# Designing a minibinder against a bacterial amino acid-binding protein

The target is an amino acid-binding protein from a Verrucomicrobiota bacterium.

Target sequence: MTFTLRRQLTVALENEPGRLASISRLLANSGVTIDGLCVIDNIEQGVVRILPSDADVCHDHLTSRGFYVVESEILAVNLSNMHGILARVTEALAHGKVNIDYAYVTAARDAGYSMLAMKVSDLPLAESILEELAFDGSLPSD

Starting binder sequence: GSPLEEALEVGLKLVESPELRKKLYDSLSPEQREIAKDPIEEALTADPSKMVVAIEVSKDDPDNFVITVADLASEDGSGVIVARITRKELLSLS

Modelled complex:
């Protein structure tokens, strides 16, 4: 098991039709690889979470088109070739008393594996827990 | 396991299964389908290596999920499906 810290961009959606399509079109034409995308739609405001290969370039494309963008750090766990990694990760974090604020699973573009992205309540503690879990032959890569 | 784990396992299956993506789309109400533009055939047939399937699982609303299926190779913004479904509906996909 491997994991990394990734830069995530969260983009505010206005309550107007077509905002998601505009973001999708922008991302398709950006020249930046998008490793993950998650849409949250709630009563007051929707957001899109983007996991880009180049956060600075992606951020510039979005802001130049007038989108409001917030950057955050998330844990990205590579799920390749290990049965039950999702269960192991979620149970280890729960045992260690780390809350997962939200999570999503996306296809990894280069290796034919999926990635678990997580926003957690205590990032340093979550990293320590995942480092111990990785001892079984998968190490974090930086 | 947990509701989060169950939801994420369905997400993994959606990446690999055009049939499950079609089942998801066919289960949507007209209101849910309004978000998707010209979505379904591209999302059903997309190369898994270019698909993004995400399930947002929130601590604040554990019985409801938002699923996004997107084909990032699309240049015109088609091929995005966004669905808000209950936990019961989500588990029925597996």
């Amino acid at each position: 098991m491997t994991f990394t810290l990734r830069r995530q961009l969260t983009v505010a959606l206005e309550n107007e039709p077509g905002r998601l399509a505009s973001i999708s079109r922008l991302l398709a034409n950006s020249g930046v690889t998008i490793d993950g995308l998650c849409v949250i739609d709630n009563i007051e405001q929707g957001v899109v979470r983007i996991l880009p290969s180049d956060a600075d370039v992606c951020h510039d494309h979005l802001t130049s088109r007038g989108f409001y963008v917030v950057e955050s750090e998330i844990l990205a766990v590579n799920l390749s070739n290990m049965h039950g990694i999702l269960a192991r990760v979620t149970e280890a974090l729960a045992h260690g008393k780390v809350n997962i604020d939200y999570a999503y699973v996306t296809a990894a573009r280069d290796a034919g594996y999926s990635m678990l992205a997580m926003k957690v309540s205590d990032l340093p503690l979550a990293e320590s827990i995942l480092e111990e879990l990785a001892f079984d032959g998968s190490l974090p890569s930086d | 396991g947990s509701p989060l784990e169950e939801a994420l396992e369905v997400g993994l299956k959606l990446v690999e299964s055009p049939e499950l993506r079609k089942k998801l789309y066919d289960s949507l109400s007209p209101e849910q389908r309004e978000i998707a533009k010209d979505p379904i055939e591209e999302a059903l047939t997309a190369d898994p290596s270019k698909m993004v399937v995400a399930i947002e699982v929130s601590k604040d609303d554990p019985d409801n999920f938002v699923i996004t299926v997107a084909d990032l190779a699309s240049e015109d913004g088609s091929g995005v499906i966004v669905a808000r479904i209950t936990r019961k509906e989500l588990l029925s996909l597996s």

All structures and outcomes here are computed rather than measured, so every effect on binding is a prediction.

## The first helix, second strand and nearby loops

If the binder undergoes V15L, its complex with the target is predicted to form about as readily. In the binder's first helix, Val15 rests against target Ala107, and the longer leucine also reaches Val105 and Thr106. The wider contact brings no evident benefit, and the starting design remains the running best.

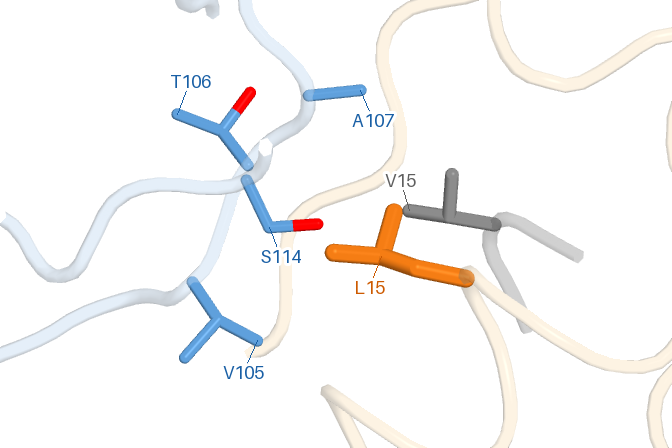
V15L beside target Val105, Thr106, Ala107 and Ser114, with the old side chain gray, the new one orange and the target's residues blue. The close-ups each come from a single predicted structure, whose polar contacts are dashed; some don't hold up in repeat predictions, and the text doesn't count them.

The modelled interface after I35R and A70T is plausibly more stable. Binder position 35, in the third helix, has no lasting target contact before or after, and position 70, in the second strand, only grazes target Leu37 either way. Elsewhere, binder Met51 gains a backbone hydrogen bond with target Arg109, while binder Val52 leaves Leu37. The mutated residues' contacts do not explain the gain. Both mutations carry forward in the new running best.

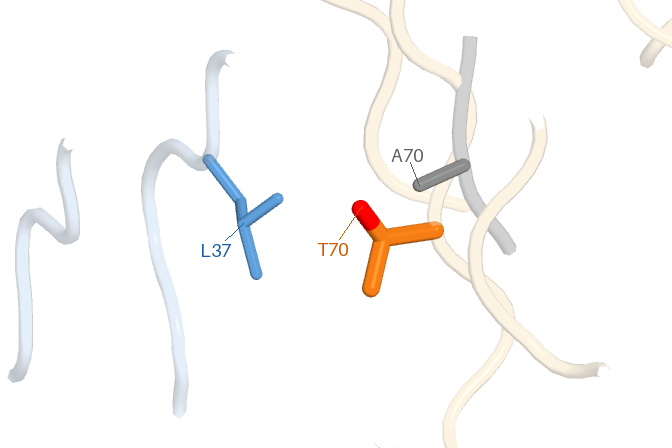
A70T next to target Leu37.

The pair K50Y and E75K weakens predicted affinity for the target. Both lie in binder loops. Tyr50, like the lysine, only brushes target Arg109, whereas Lys75 turns a glancing contact with target Asn29 into packing and a backbone hydrogen bond. However, hydrogen bonds from the backbones of binder Met51 and Val53 to target Arg109 and Thr106 disappear. Neither mutation can be blamed alone, and both are dropped.

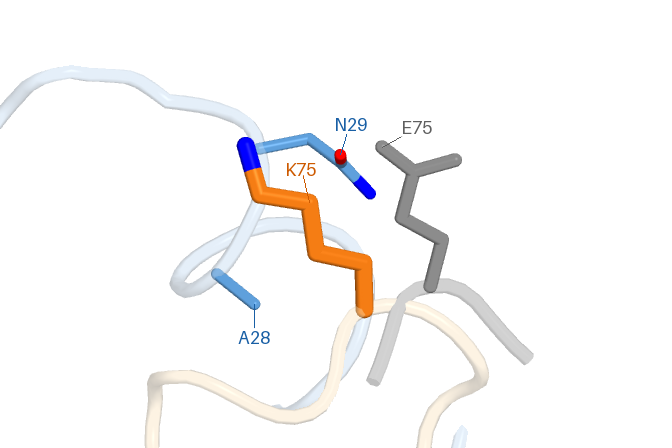
E75K with target Ala28 and Asn29.

Introducing E75P and V82S into the binder keeps its predicted affinity about level. Pro75 stays at the fringe of the interface, and Ser82, in the third strand, lies against target Val39 as the valine does. Binder Met51 again loses its bond to target Arg109, this time without apparent cost, which suggests that the bond is dispensable. The running best is unchanged.

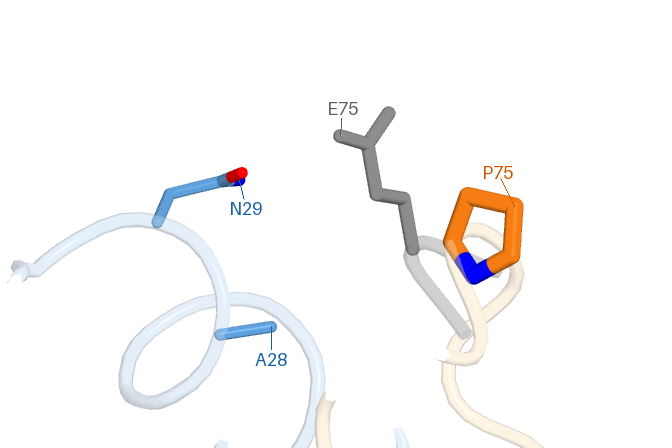
E75P near target Ala28 and Asn29.

## The outer strands and the rim of the interface

With V80K, the complex is expected to form less readily. Val80, in the binder's third strand, nestles against target Leu20, Ser24 and Leu37, while lysine finds no steady partner. Binder Thr68 and Val82 also lose their packing against target Leu37 and Val39. A charged side chain probably suits this largely nonpolar patch poorly, and the valine stays.

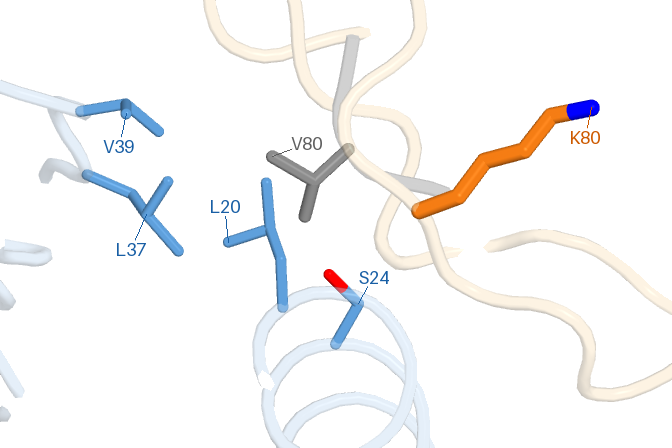
V80K with target Leu20, Ser24, Leu37 and Val39.

After E5Q and K50S, the computed interface is plausibly as stable as before. In the binder's first helix, Glu5 lies near the like charge of target Glu91. Glutamine removes that pairing, stays against target Ala87 and hydrogen-bonds to Thr90. The backbone of binder Ser50 also bonds to target Arg109. These changes look favorable but yield no net gain, and neither is kept.

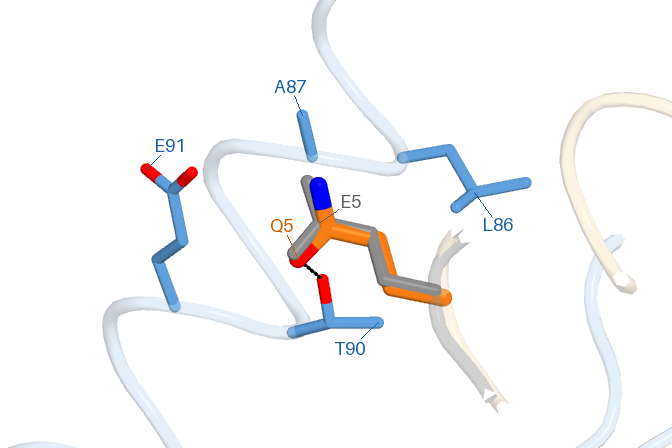
E5Q among target Leu86, Ala87, Thr90 and Glu91.

Together, P48W and G77H leave predicted affinity essentially as is. In the binder's loops, Pro48 skims target Ala107 to Arg109, and Gly77 skims target Ala21, Ser24 and Arg25. Neither replacement settles against the target, so the added bulk seems to go unused. The running best stands.

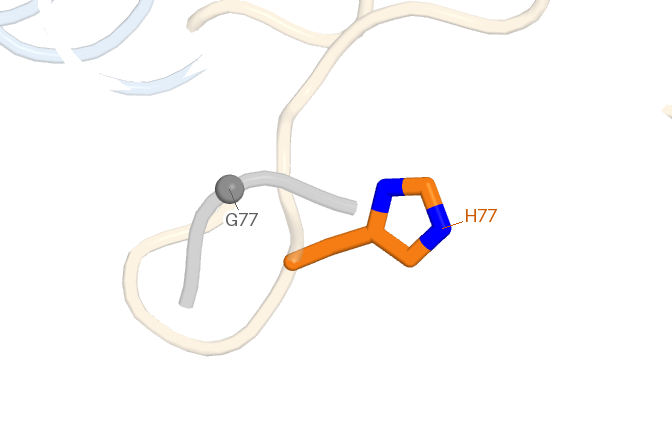
G77H, with the old binder laid onto the new pose and no target residue close enough to draw.

Making the mutations V57I and E75N roughly preserves the binder's computed affinity. Position 57, in the first strand, holds target Ala103 through a backbone-to-backbone hydrogen bond, which isoleucine makes just as valine does. Binder Asn75 remains as loosely engaged as the glutamate. Some contacts come and go elsewhere, and the mutant is not carried forward.

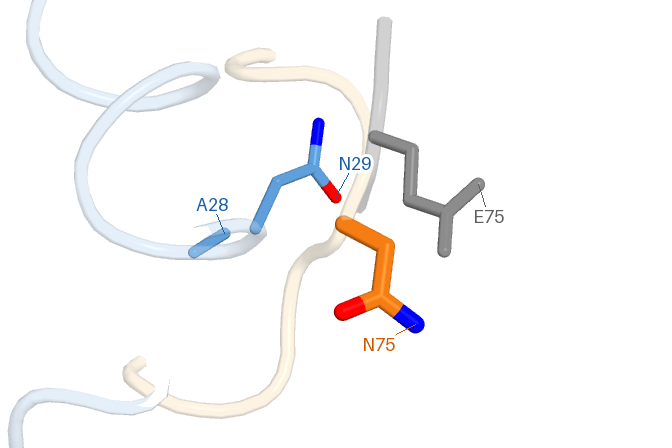
E75N beside target Ala28 and Asn29.

If the binder takes on V57P and V80P, the complex is predicted to form less readily. Pro57 loses the backbone bond to target Ala103, and Pro80 loses the packing against target Leu20, Ser24 and Leu37. Proline lacks an amide hydrogen and fits poorly within strands, so either mutation could be responsible. Both valines are retained.

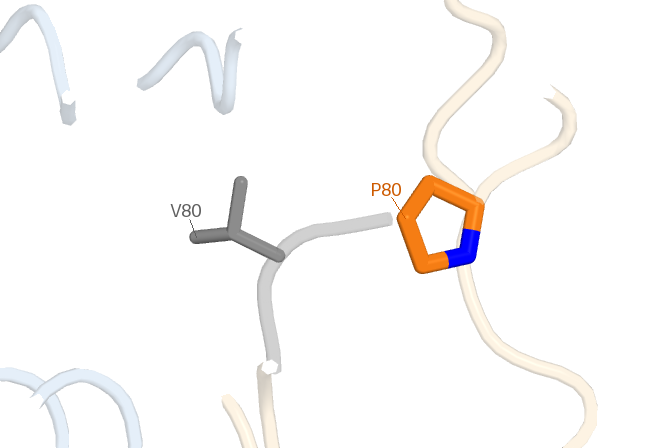
V80P, with the old binder overlaid on the new pose and no target residue within drawing range.

## The central helix and strand contacts

The modelled interface after L8D and V53K is plausibly far less stable. In the running best, Leu8 of the first helix sits against target Leu86 and Ala103, and the backbone of Val53 in the first strand bonds to target Thr106 and Ala107. The mutant cannot be placed reliably on the target, so its contacts are unknown. Burying aspartate in a nonpolar site is a likely cost, but the lysine may contribute too. Both are discarded.

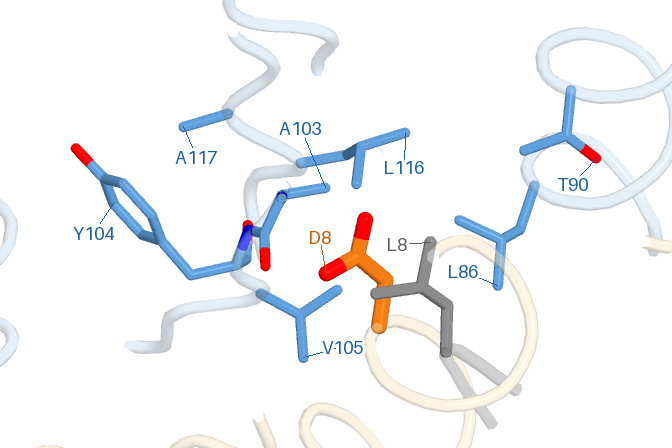
L8D, with the mutant laid onto the earlier design's pose, near target residues including Leu86, Ala103, Val105 and Leu116.

The mutation V66A leaves expected affinity about where it is. Val66, in the binder's second strand, makes only slight contact with target Val39, and alanine is similarly marginal beside Val39 and Ile40. There seems to be little packing to lose here, and the running best keeps its valine.

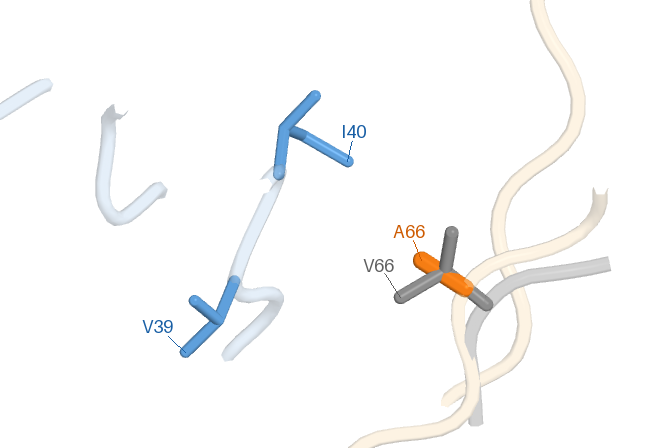
V66A with target Val39 and Ile40.

Introducing V52S keeps predicted affinity much the same. Val52, in the binder's first strand, lies against target Gly36 and Ala108, whereas serine only brushes the target stretch from Thr106 to Arg109. The valine's packing therefore appears to contribute little, though serine offers no advantage and is not adopted.

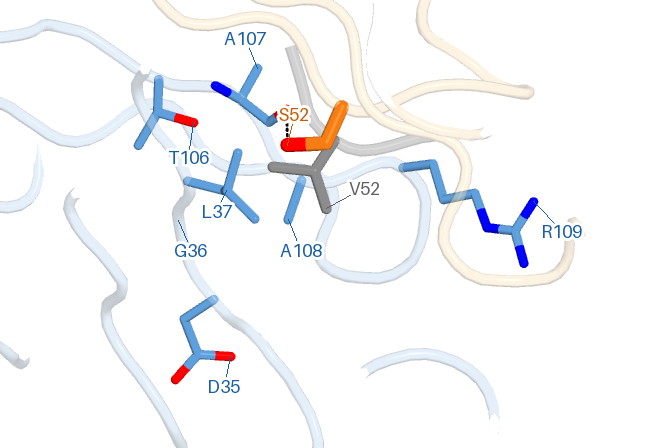
V52S amid target Asp35 to Leu37 and Thr106 to Arg109.

## The loops and their surroundings

If the binder undergoes P48G, its complex is expected to form less readily. Pro48, in the loop before the first strand, lightly touches target Ala107, Ala108 and Arg109, and glycine retains only the touch on Arg109. Packing actually increases elsewhere, so the contacts do not readily explain the result. Glycine may make the loop too flexible, and it is not kept.

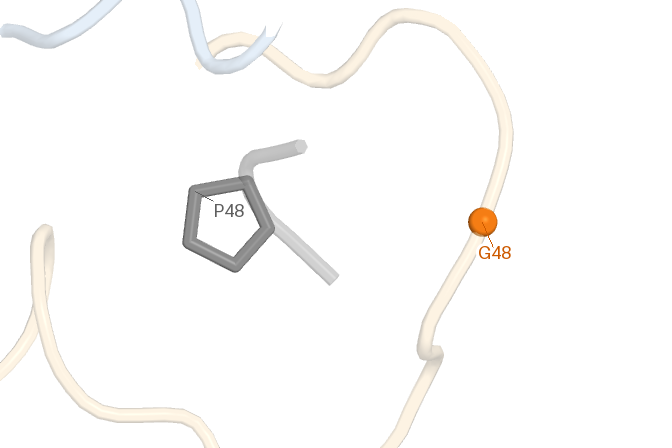
P48G, with the old binder laid onto the new pose and no target residue near enough to show.

With L12F and V53I, the predicted interface is plausibly as stable as before. In the binder's first helix, Leu12 meets target Leu79, and phenylalanine extends that contact to Val105 and Ser114. Binder Ile53 preserves the backbone bonds to target Thr106 and Ala107. The larger nonpolar residues seem to fit without adding much, and the running best does not change.

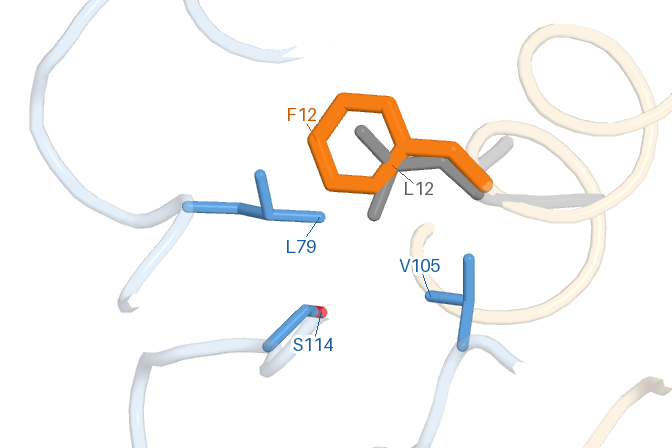
L12F against target Leu79, Val105 and Ser114.

K50D leaves computed affinity for the target about as is. The binder's loop lysine only grazes target Arg109, while aspartate engages it through a backbone hydrogen bond. Opposite charges might be expected to help, but no salt bridge appears. Lys50 stays in the running best.

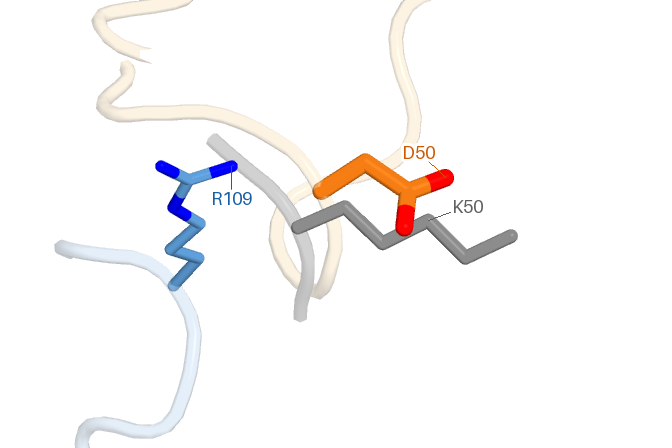
K50D beside target Arg109.

Introducing K50I into the binder lowers its predicted affinity. Isoleucine touches target Arg109 as lightly as lysine does, and binder Met51 loses its bond to that residue. Other mutants shed this bond harmlessly, so its loss is an incomplete explanation. The loop may prefer a polar residue here, since serine and aspartate occur in neutral mutants and tyrosine in a poorer one. The isoleucine is dropped.

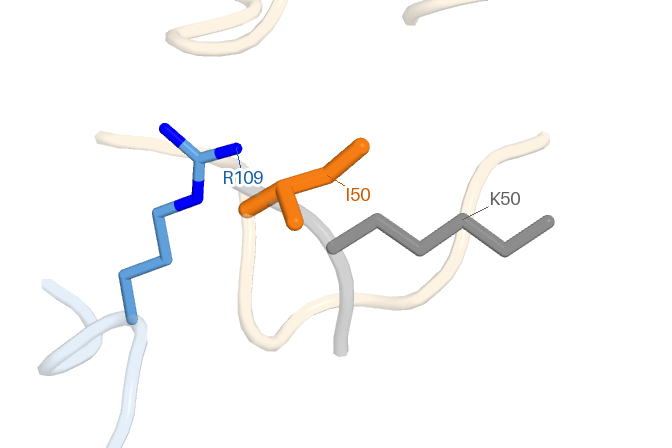
K50I near target Arg109, with the old binder laid onto the new pose.

The computed interface after L72W and G77M is plausibly less stable. Binder Leu72 fits against target Leu27, Ala28 and Ile34; tryptophan keeps only Ile34 of these and reaches Arg109. Binder Met77 packs against target Leu20 and Ser24, where glycine has little contact. Meanwhile, binder Met51 and Val53 lose their backbone pairing with target Arg109 and Ala107. The bulkier loops may shift the binder out of register, although the two effects cannot be separated. Neither mutation is kept.

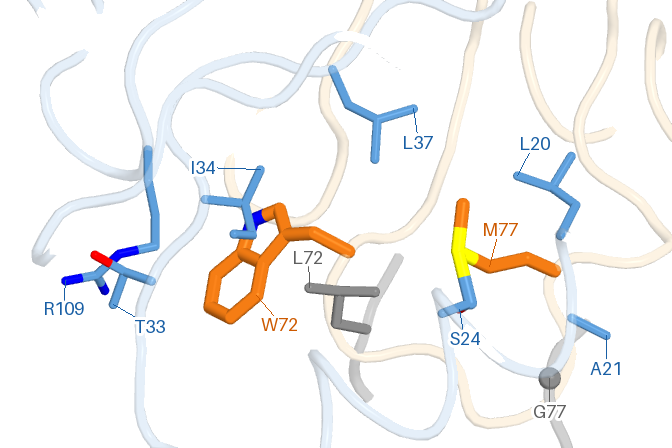
L72W and G77M with target residues including Leu20, Ser24, Ile34 and Arg109.

P48Y greatly improves predicted affinity for the target. Where proline only skims the target loop, binder Tyr48 makes a backbone hydrogen bond to target Arg109, and neighboring binder Asp47 gains a salt bridge to the same arginine. Binder Glu56 also gains packing against target Arg49. Since the ring itself shows no steady packing on the target, tyrosine may act by reshaping the loop. Size alone seems insufficient, as the mutant carrying Trp48 shows no gain, and so does removing proline, given the result with glycine. This mutant becomes the running best.

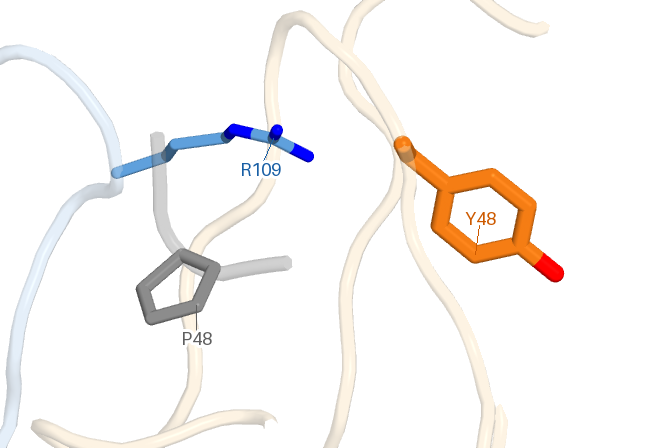
P48Y with target Arg109, the old binder being laid onto the new pose.

## The interface as a whole

The best design overall carries I35R, P48Y and A70T, and is predicted to bind far better than the starting design, with a confidently modelled interface.

Final binder sequence: GSPLEEALEVGLKLVESPELRKKLYDSLSPEQRERAKDPIEEALTADYSKMVVAIEVSKDDPDNFVITVTDLASEDGSGVIVARITRKELLSLS

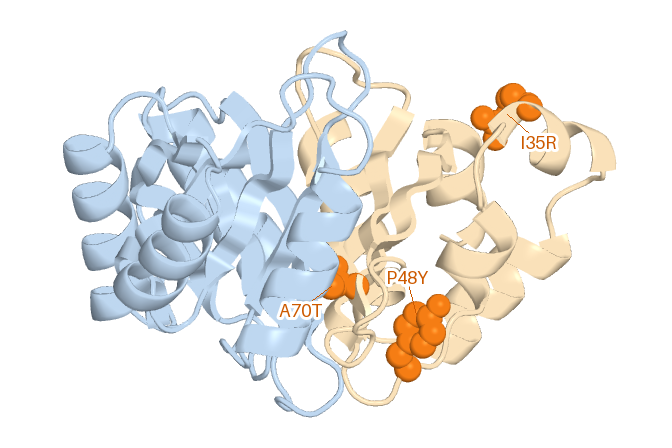
The whole final complex, with the target pale blue, the binder pale orange and the side chains that differ from the start as orange spheres.

The predictions favor a binder whose first strand pairs with the target's backbone, joining binder Met51, Val53, Ile55 and Val57 to target Arg109, Ala107, Val105 and Ala103, respectively. Strand-forming valine or isoleucine suits positions 53 and 57. Nonpolar side chains flank this pairing: binder Leu4, Leu8 and Leu12 cover the target patch that includes Leu79, Leu86 and Ile100, while binder Leu72 and Val80 meet target Ile34 and Leu20.

Polar contacts complete the modelled interface. Binder Asp47, Glu56 and Arg84 form salt bridges with target Arg109, Arg49 and Asp41, and binder Thr68 bonds to the backbone of target Val39, though no mutant tests these binder residues directly. The clearest single gain comes from tyrosine at binder position 48, with Arg35 and Thr70 supported only as a pair.

The predictions disfavor lysine at binder position 80, glycine at 48 and isoleucine at 50, where polar residues are tolerated. They also disfavor three paired changes: charges at 8 and 53, prolines at 57 and 80, and bulky residues at 72 and 77. Extra contact alone, as with a larger side chain at 12 or 15, does not ensure tighter predicted binding.